# Edits to an antibody Fv against hemerythrin-like protein PA1673

Target, hemerythrin-like protein PA1673: MTVIEWSNELKLGVPAMDAEHRHLLKLTNDFLTAARENAAFARLTLILGELIARTRIHFQAEETLLDRAGYPGLAGHRAEHGRLLVEAQRLYERFQTLDAAPEHDDLASRTLTLEAAKFLQRWLVDHILADDRPYRPYVSHLT

Starting Fv (chains prefixed H: and L:, each numbered sequentially): VH: QVQLVQSGAEVKKPGASVKVSCKAFGYTFTDHFIHWVRQAPGQGLEWVGWIFPNLGLPNYAQKFQGRVTMTRDTSISTAYMELSRLRSDDTAVYYCAREEFLPDSLDIWGQGTMVTVSS VL: DIQMTQSPSSVSASVGDRVTIACRASESISRWVNWYQQRPGKAPQLLIYAAYRLQSGVPSRFSGSGSGTDFTLTINSLQPEDFATYYCQQFTFYSSTFGGGTKLEIK

In silico complex, binder last:
């Protein structure tokens, strides 16, 4: 599993948001690295829980920024944030259920880990490129 | 340059097995899924399955469960697909393809391996 | 499995025409659709990923759109080299499904 490199394509030009996106990227890469190294499933579950908690905080801060900026796409952006959190929460619940099982199947945990890795790599970067970059013109002058 | 190079054409009789190889160049072989996709003459694309080379973990389309085995040798950056109990409707070009990490897409394809099953 | 219904199955068009190819998923798949071009005798090539994003090196006359269940590939100003078969594809972690293909013939 390849870590996600920070690049100028991901940069919005809003220092507070760029810092938060870097932090979310770091947590995502912590998961990807732990998965590649076949870390204990309980550790993977903990990293995923931390990532989701931090993402909720970030989405709230981002929506507040977009509201102040008068971003006309804010309602759609909030809806996309909600969908992303529901997807991530469902994945996390599957981790918690499997981690709590007294004798869980090693193949089941490895398979769920790969599924999570593919999901996480997709939704963070695609969200920034598809949903966050369009708001750049409305917020780039606020820094 | 990133590329996938497949083994040559095979002619087989019904009931035999075939093993197609797919050698990767120009990228970290263990970091990407390898998919197998086949195309019967004049027909569309049909997904066969994938393997994740780091773990050797395969996943097969339901249609091929019990007849297909996907393996790899990480020391030579090579993936393999073996299809057993061949029948005439297995005649197809078999492609390997790399899954680009973001997004989930098949961005690099091998040249294809023609497998002909005839009595 | 998610079914991908592609239409039309074939189309004839002239150089310079605008062509639209449709793909419908049997259930909502957000924007997780890829489009491939396959020229006669060649391996497929990725054109578009995530419904609308152009793969590197693909001419700007190609575009994709859609979300949910209905997706389109559009070729603006058709060129002779665009004679090929086009496939949509959906991925889940567990399986993948291609559309039946659209053969584009240039008059």
């Amino acid at each position: 599993m390849t870590v996600i490199e920070w690049s100028n394509e991901l940069k919005l030009g809003v220092p507070a948001m760029d810092a938060e996106h870097r932090h979310l990227l770091k947590l995502t890469n912590d998961f990807l690295t732990a998965a590649r190294e076949n870390a204990a499933f309980a550790r993977l579950t903990l990293i995923l829980g931390e990532l989701i908690a931090r993402t909720r905080i970030h989405f709230q801060a981002e929506e507040t920024l977009l509201d102040r900026a008068g971003y006309p796409g804010l309602a759609g952006h909030r809806a996309e944030h909600g969908r992303l959190l529901v997807e991530a929460q469902r994945l996390y619940e599957r981790f918690q259920t499997l981690d709590a099982a007294p004798e869980h199947d090693d193949l089941a945990s490895r398979t769920l880990t790969l599924e999570a890795a593919k999901f996480l790599q997709r939704w963070l970067v695609d969200h920034i490129l598809a949903d966050d970059r369009p708001y750049r013109p409305y917020v780039s002058h606020l820094t | 340059q990133v590329q996938l190079v497949q083994s040559g054409a095979e002619v087989k009789k019904p009931g035999a097995s075939v093993k197609v190889s797919c050698k990767a160049f120009g990228y970290t072989f263990t970091d990407h899924f390898i998919h197998w996709v086949r195309q019967a003459p004049g027909q569309g694309l049909e997904w066969v399955g994938w393997i994740f080379p780091n773990l050797g973990l395969p996943n097969y389309a339901q249609k091929f469960q019990g007849r297909v085995t996907m393996t790899r040798d990480t020391s030579i950056s090579t993936a393999y697909m073996e299809l057993s109990r061949l029948r005439s409707d297995d005649t197809a070009v078999y492609y390997c393809a790399r899954e680009e990490f973001l997004p989930d897409s098949l961005d690099i394809w091998g040249q294809g391996t023609m497998v002909t099953v005839s009595s | 499995d998610i079914q991908m219904t592609q239409s039309p199955s074939s189309v004839s068009a002239s150089v310079g025409d605008r062509v639209t190819i449709a793909c419908r998923a049997s259930e909502s798949i957000s924007r997780w659709v890829n489009w491939y071009q396959q020229r006669p005798g060649k391996a497929p090539q990725l054109l578009i990923y995530a419904a609308y994003r152009l793969q590197s090196g693909v001419p700007s006359r190609f575009s994709g759109s859609g979300s949910g269940t209905d997706f389109t590939l559009t070729i603006n100003s058709l060129q002779p080299e665009d004679f090929a078969t086009y496939y949509c594809q959906q991925f889940t972690f567990y399986s993948s499904t291609f559309g039946g293909g659209t053969k584009l013939e240039i008059k």

All structures and binding effects are computed estimates, untested by experiment.

## H:P103W

If H:P103W is made, the binder is predicted to bind the target better. The CDR-H3 proline has no lasting target contact, whereas tryptophan rests against target V125, plausibly burying more nonpolar surface. The H:L102 backbone gains a hydrogen bond to target Q121, while L:R31 loses salt bridges to target E80 and D131. This candidate becomes the reference, the design on which further edits are made.

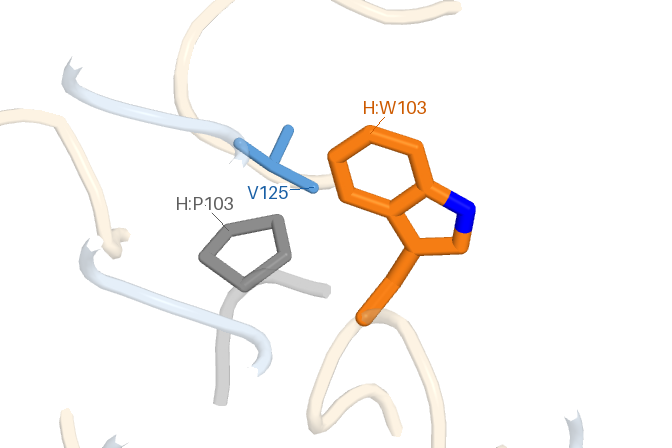
H:P103W beside target V125, with the old side chain gray, the new one orange and the target blue. Dashes in these pictures mark polar contacts in a single prediction; the description keeps to bonds found in a majority of the models.

## H:L57I

Introducing H:L57I leaves predicted affinity about the same. This CDR-H2 side chain trades contact with target T111 for R110 and L114, apparently an even exchange between similar aliphatic residues. The reference is unchanged.

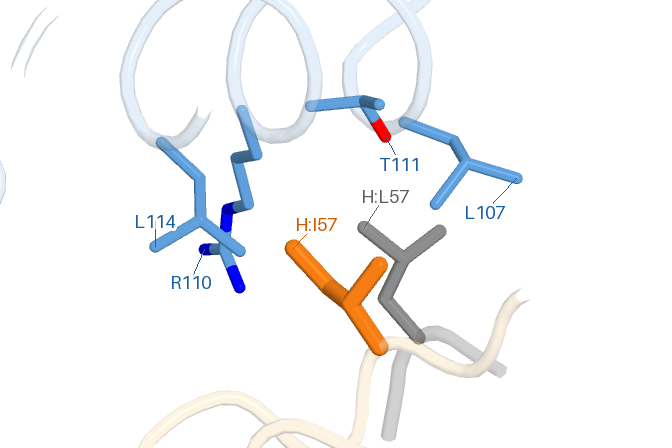
H:L57I with target L107, R110, T111 and L114.

## L:F93L and L:Y94F

Under L:F93L and L:Y94F, computed affinity moves sharply downward. In CDR-L3, L:F93 lies across target T111, L114, E115 and K118; leucine touches K118, F119 and R122 instead. L:F94 still meets target E115 but lacks the hydroxyl that hydrogen-bonds to it. Either change could contribute, and neither is kept.

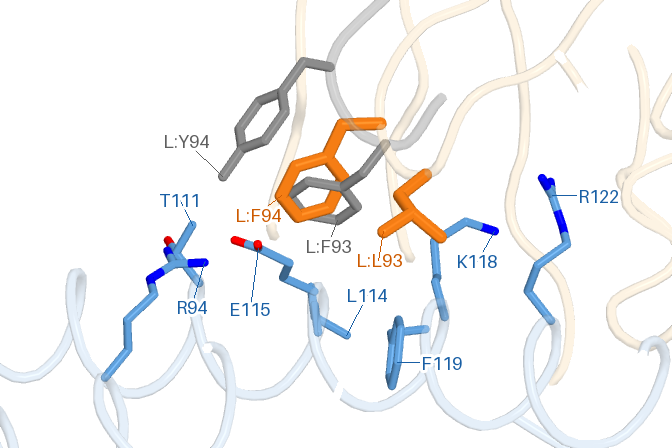
L:F93L and L:Y94F with target T111, L114, E115, K118, F119 and R122.

## L:Y94V

The L:Y94V candidate's predicted affinity sinks below that of the reference. Valine loses both the hydrogen bond and the packing against target E115, suggesting that this position needs tyrosine's reach and polar tip. The H:L102 hydrogen bond to target Q121 also disappears. Tyrosine stays.

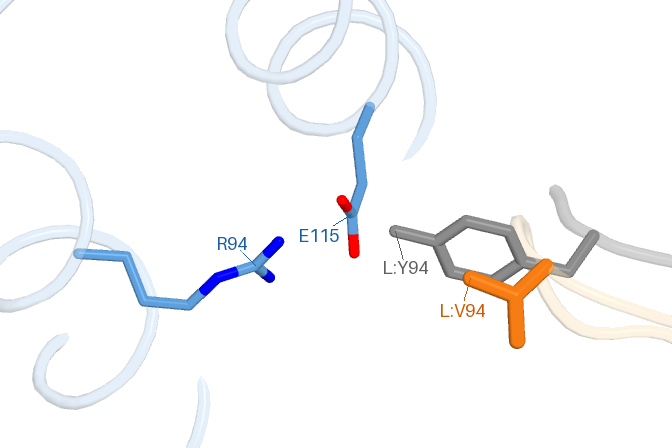
L:Y94V with target R94 and E115.

## H:L57D and L:W32V

Modeled binding strength with H:L57D and L:W32V is lower than for the reference. Aspartate leaves target T111, touches L107 and forms a salt bridge with R110. Valine, like the CDR-L1 tryptophan, contacts target R122, but the binder shifts position. The new charge pair may not repay the loss of nonpolar bulk. Both edits are dropped.

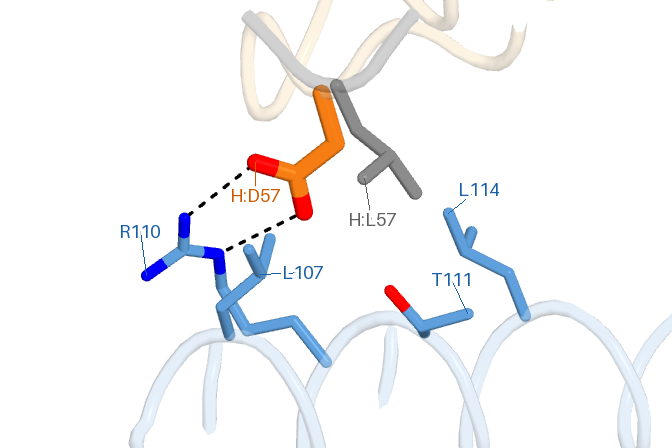
H:L57D with target L107, R110, T111 and L114.

## H:F52W and H:D104T

According to the prediction, H:F52W with H:D104T makes the binder far worse at holding the target. In the reference, H:F52 touches target M1 and L114, and H:D104 forms salt bridges with K118 and R122. The candidate cannot be placed reliably, so lost charge pairing and crowding by tryptophan are only possible causes. The reference stands.

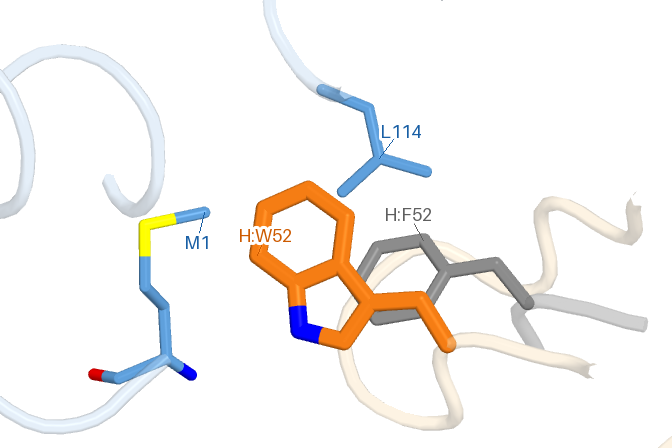
H:F52W with target M1 and L114.

## H:D31R and H:F33L

If H:D31R and H:F33L are made, the binder is expected to bind about equally well. H:D31 only grazes target M1 and R36, and arginine brings a like charge near R36. H:L33 keeps the phenylalanine's contact with target L114 but not K118. New CDR-H3 contacts with target L114, Q121 and R122 may compensate. Neither edit is adopted.

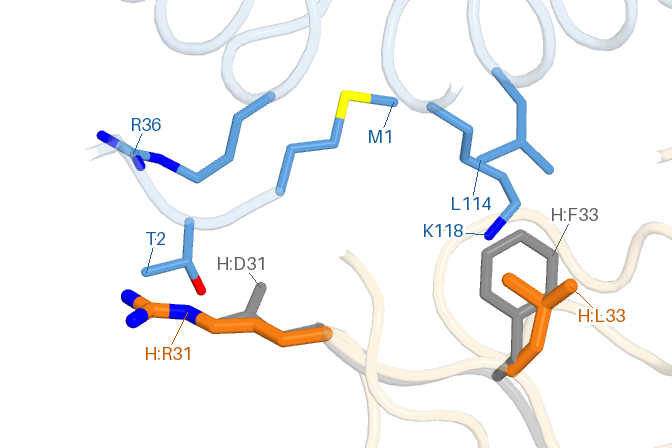
H:D31R and H:F33L with target M1, R36, L114 and K118.

## L:S30R and L:R31F

Introducing L:S30R and L:R31F raises predicted affinity. Where serine hydrogen-bonds to target D126, L:R30 forms salt bridges with E80, D126 and D131, despite the nearby positive R83. L:F31 gives up the old arginine's bridge to target D126 but covers V125 and D126 as well as A130. The pair seems to match charge to an acidic cluster and a ring to the adjoining nonpolar surface. Both edits enter the reference.

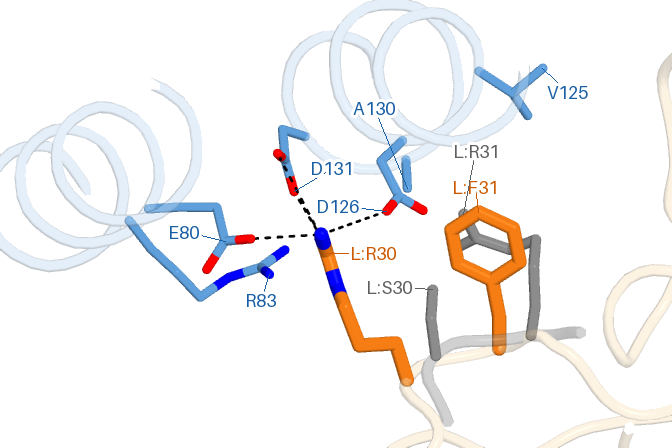
L:S30R and L:R31F with target E80, R83, V125, D126, A130 and D131.

## L:W32E

Under L:W32E, predicted affinity falls. In the reference, tryptophan lies against target R122, V125 and D126 and hydrogen-bonds to D126. Glutamate offers only a salt bridge to R122, which apparently cannot replace that broad contact. Tryptophan is retained.

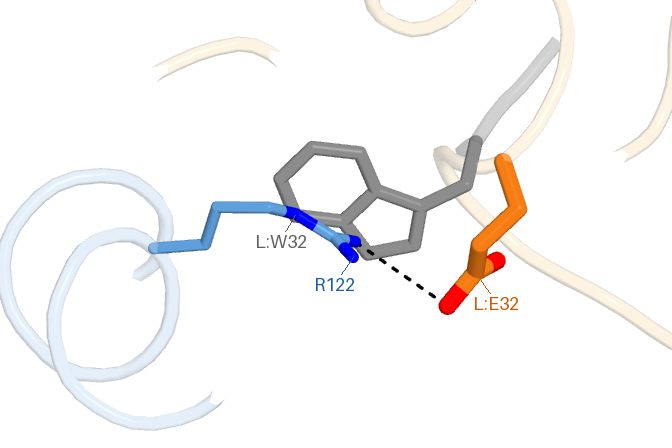
L:W32E beside target R122, with the old binder laid onto the new pose.

## H:H32Y and H:F52N

With H:H32Y and H:F52N, computed affinity drops below the reference. The histidine merely brushes target T2, and tyrosine finds no stable partner. H:N52 keeps contact with target L114 but loses M1. Removing the phenyl ring is a plausible cause, although the edits are not tested separately. Neither carries forward.

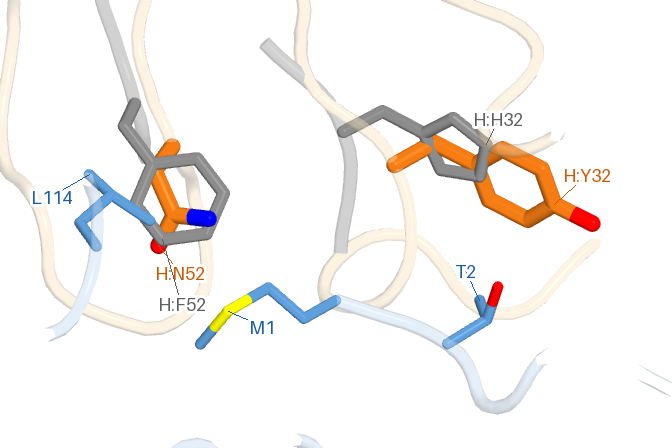
H:F52N and H:H32Y with target M1, T2 and L114.

## H:L57V and L:F91N

Predicted binding strength with H:L57V and L:F91N is higher than for the reference. Valine touches target R110 and L114 in addition to leucine's partner T111. L:N91 preserves a backbone hydrogen bond to target R122. Elsewhere, H:D31 gains a hydrogen bond to the backbone of target M1, and the H:L55 backbone gains one to R110. The heavy chain may sit more snugly, but neither edit can be credited alone. This candidate becomes the reference.

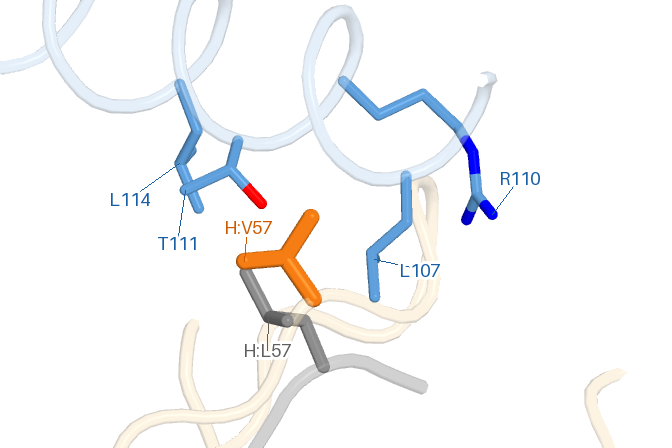
H:L57V with target L107, R110, T111 and L114.

## H:V57W and L:F93A

According to the prediction, H:V57W with L:F93A greatly weakens the binder's hold on the target. No trustworthy pose emerges to show new contacts. Tryptophan may be too bulky for valine's place against target R110, T111 and L114, while alanine removes the ring that covers L114, E115 and K118. Both edits are discarded.

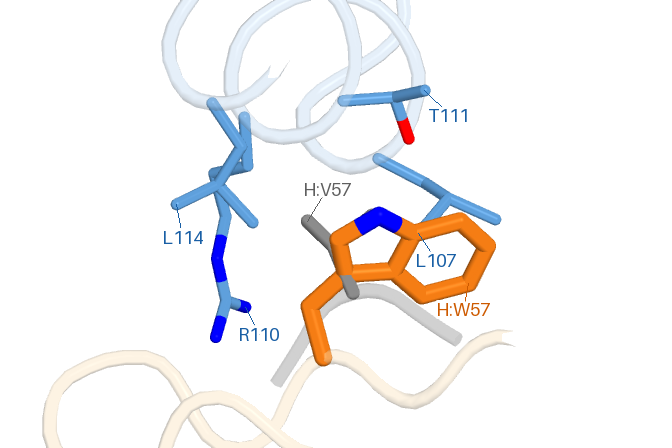
H:V57W with target L107, R110, T111 and L114.

## H:D31R and H:F101I

If H:D31R and H:F101I are made, the binder is predicted to bind worse. H:D31 now hydrogen-bonds to target M1 and pairs with R36, whereas arginine only skims T2. H:F101 contacts target M1, L32, K118 and Q121; isoleucine reaches only T2. Both losses may matter, since H:D31R is tolerated earlier in a setting where the aspartate is scarcely engaged. The reference stays.

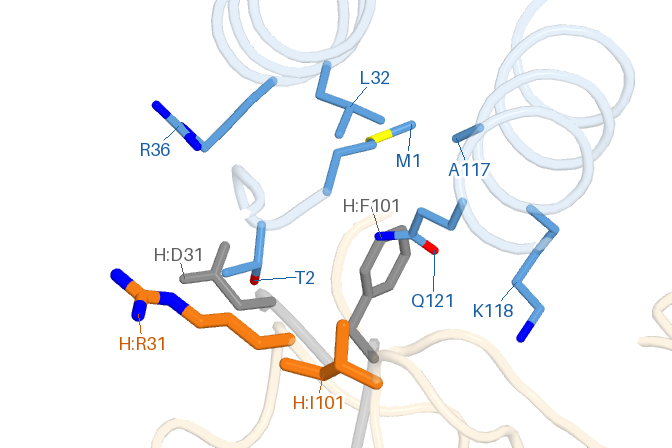
H:F101I and H:D31R with target M1, T2, L32, R36, K118 and Q121.

## H:F101V and L:R53Y

Introducing H:F101V and L:R53Y lowers modeled affinity. Valine, like isoleucine, exchanges the ring's contacts for target T2 alone, and H:D31 loses its hold on M1. L:Y53 replaces a salt bridge to target E9 with a hydrogen bond to R133. The recurring loss suggests that branched aliphatic residues are too short at H:101, though neither is tested alone. The edits are not kept.

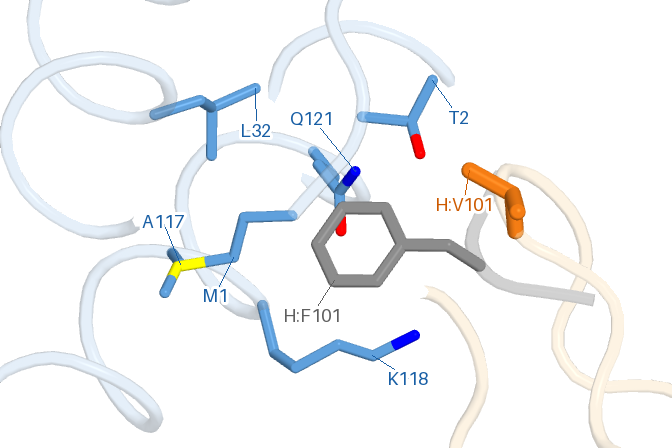
H:F101V with target M1, T2, L32, K118 and Q121.

## L:F93R

Under L:F93R, predicted affinity moves steeply downward. Phenylalanine spans target L114, E115 and K118, while arginine makes no persistent contact. This patch appears to suit a nonpolar ring better than a flexible cation, even with E115 available. The reference is unchanged.

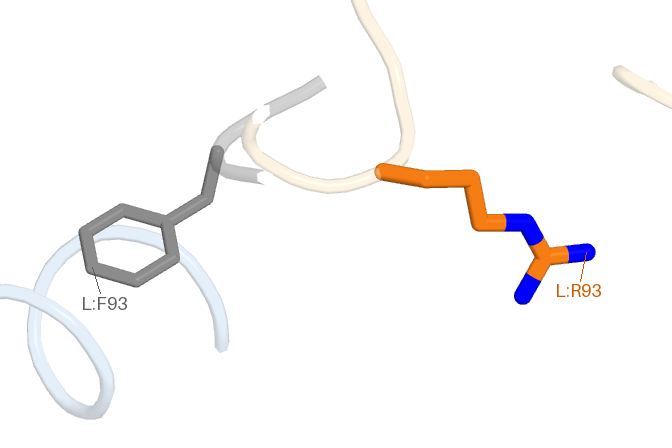
L:F93R, with the old binder laid onto the new pose.

## H:L57V, H:P103W, L:S30R, L:R31F and L:F91N together

The best design carries these edits and is predicted to bind far better than the starting Fv.

Final sequence: VH: QVQLVQSGAEVKKPGASVKVSCKAFGYTFTDHFIHWVRQAPGQGLEWVGWIFPNLGVPNYAQKFQGRVTMTRDTSISTAYMELSRLRSDDTAVYYCAREEFLWDSLDIWGQGTMVTVSS VL: DIQMTQSPSSVSASVGDRVTIACRASESIRFWVNWYQQRPGKAPQLLIYAAYRLQSGVPSRFSGSGSGTDFTLTINSLQPEDFATYYCQQNTFYSSTFGGGTKLEIK

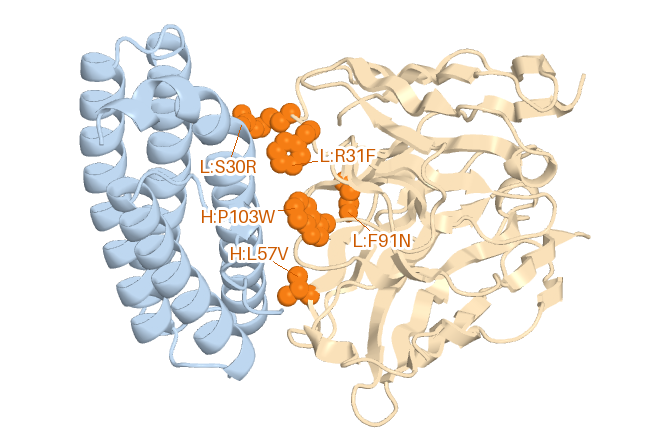
The final complex, with the target pale blue, the binder pale orange and side chains that differ from the start as orange spheres.

The predictions favor aromatic coverage of the target's helical surface. L:F93 lies over target L114, E115 and K118, L:Y94 hydrogen-bonds to E115, L:W32 spans R122, V125 and D126, and H:W103 covers V125 and L129. Single edits support each of these choices. Paired edits also point toward phenylalanine at H:52, H:101 and L:31, and a compact aliphatic residue at H:57.

Around these rings, the models favor complementary charges: acidic H:E99 at target K118, H:D104 at K118 and R122, H:D31 at R36, and basic L:R30 at E80, D126 and D131. They disfavor shrinking the central aromatic residues or replacing them with charged ones, even when a salt bridge results. Tryptophan at H:52 or H:57 and loss of the H:D104 charge also warrant caution, although each appears only alongside another edit.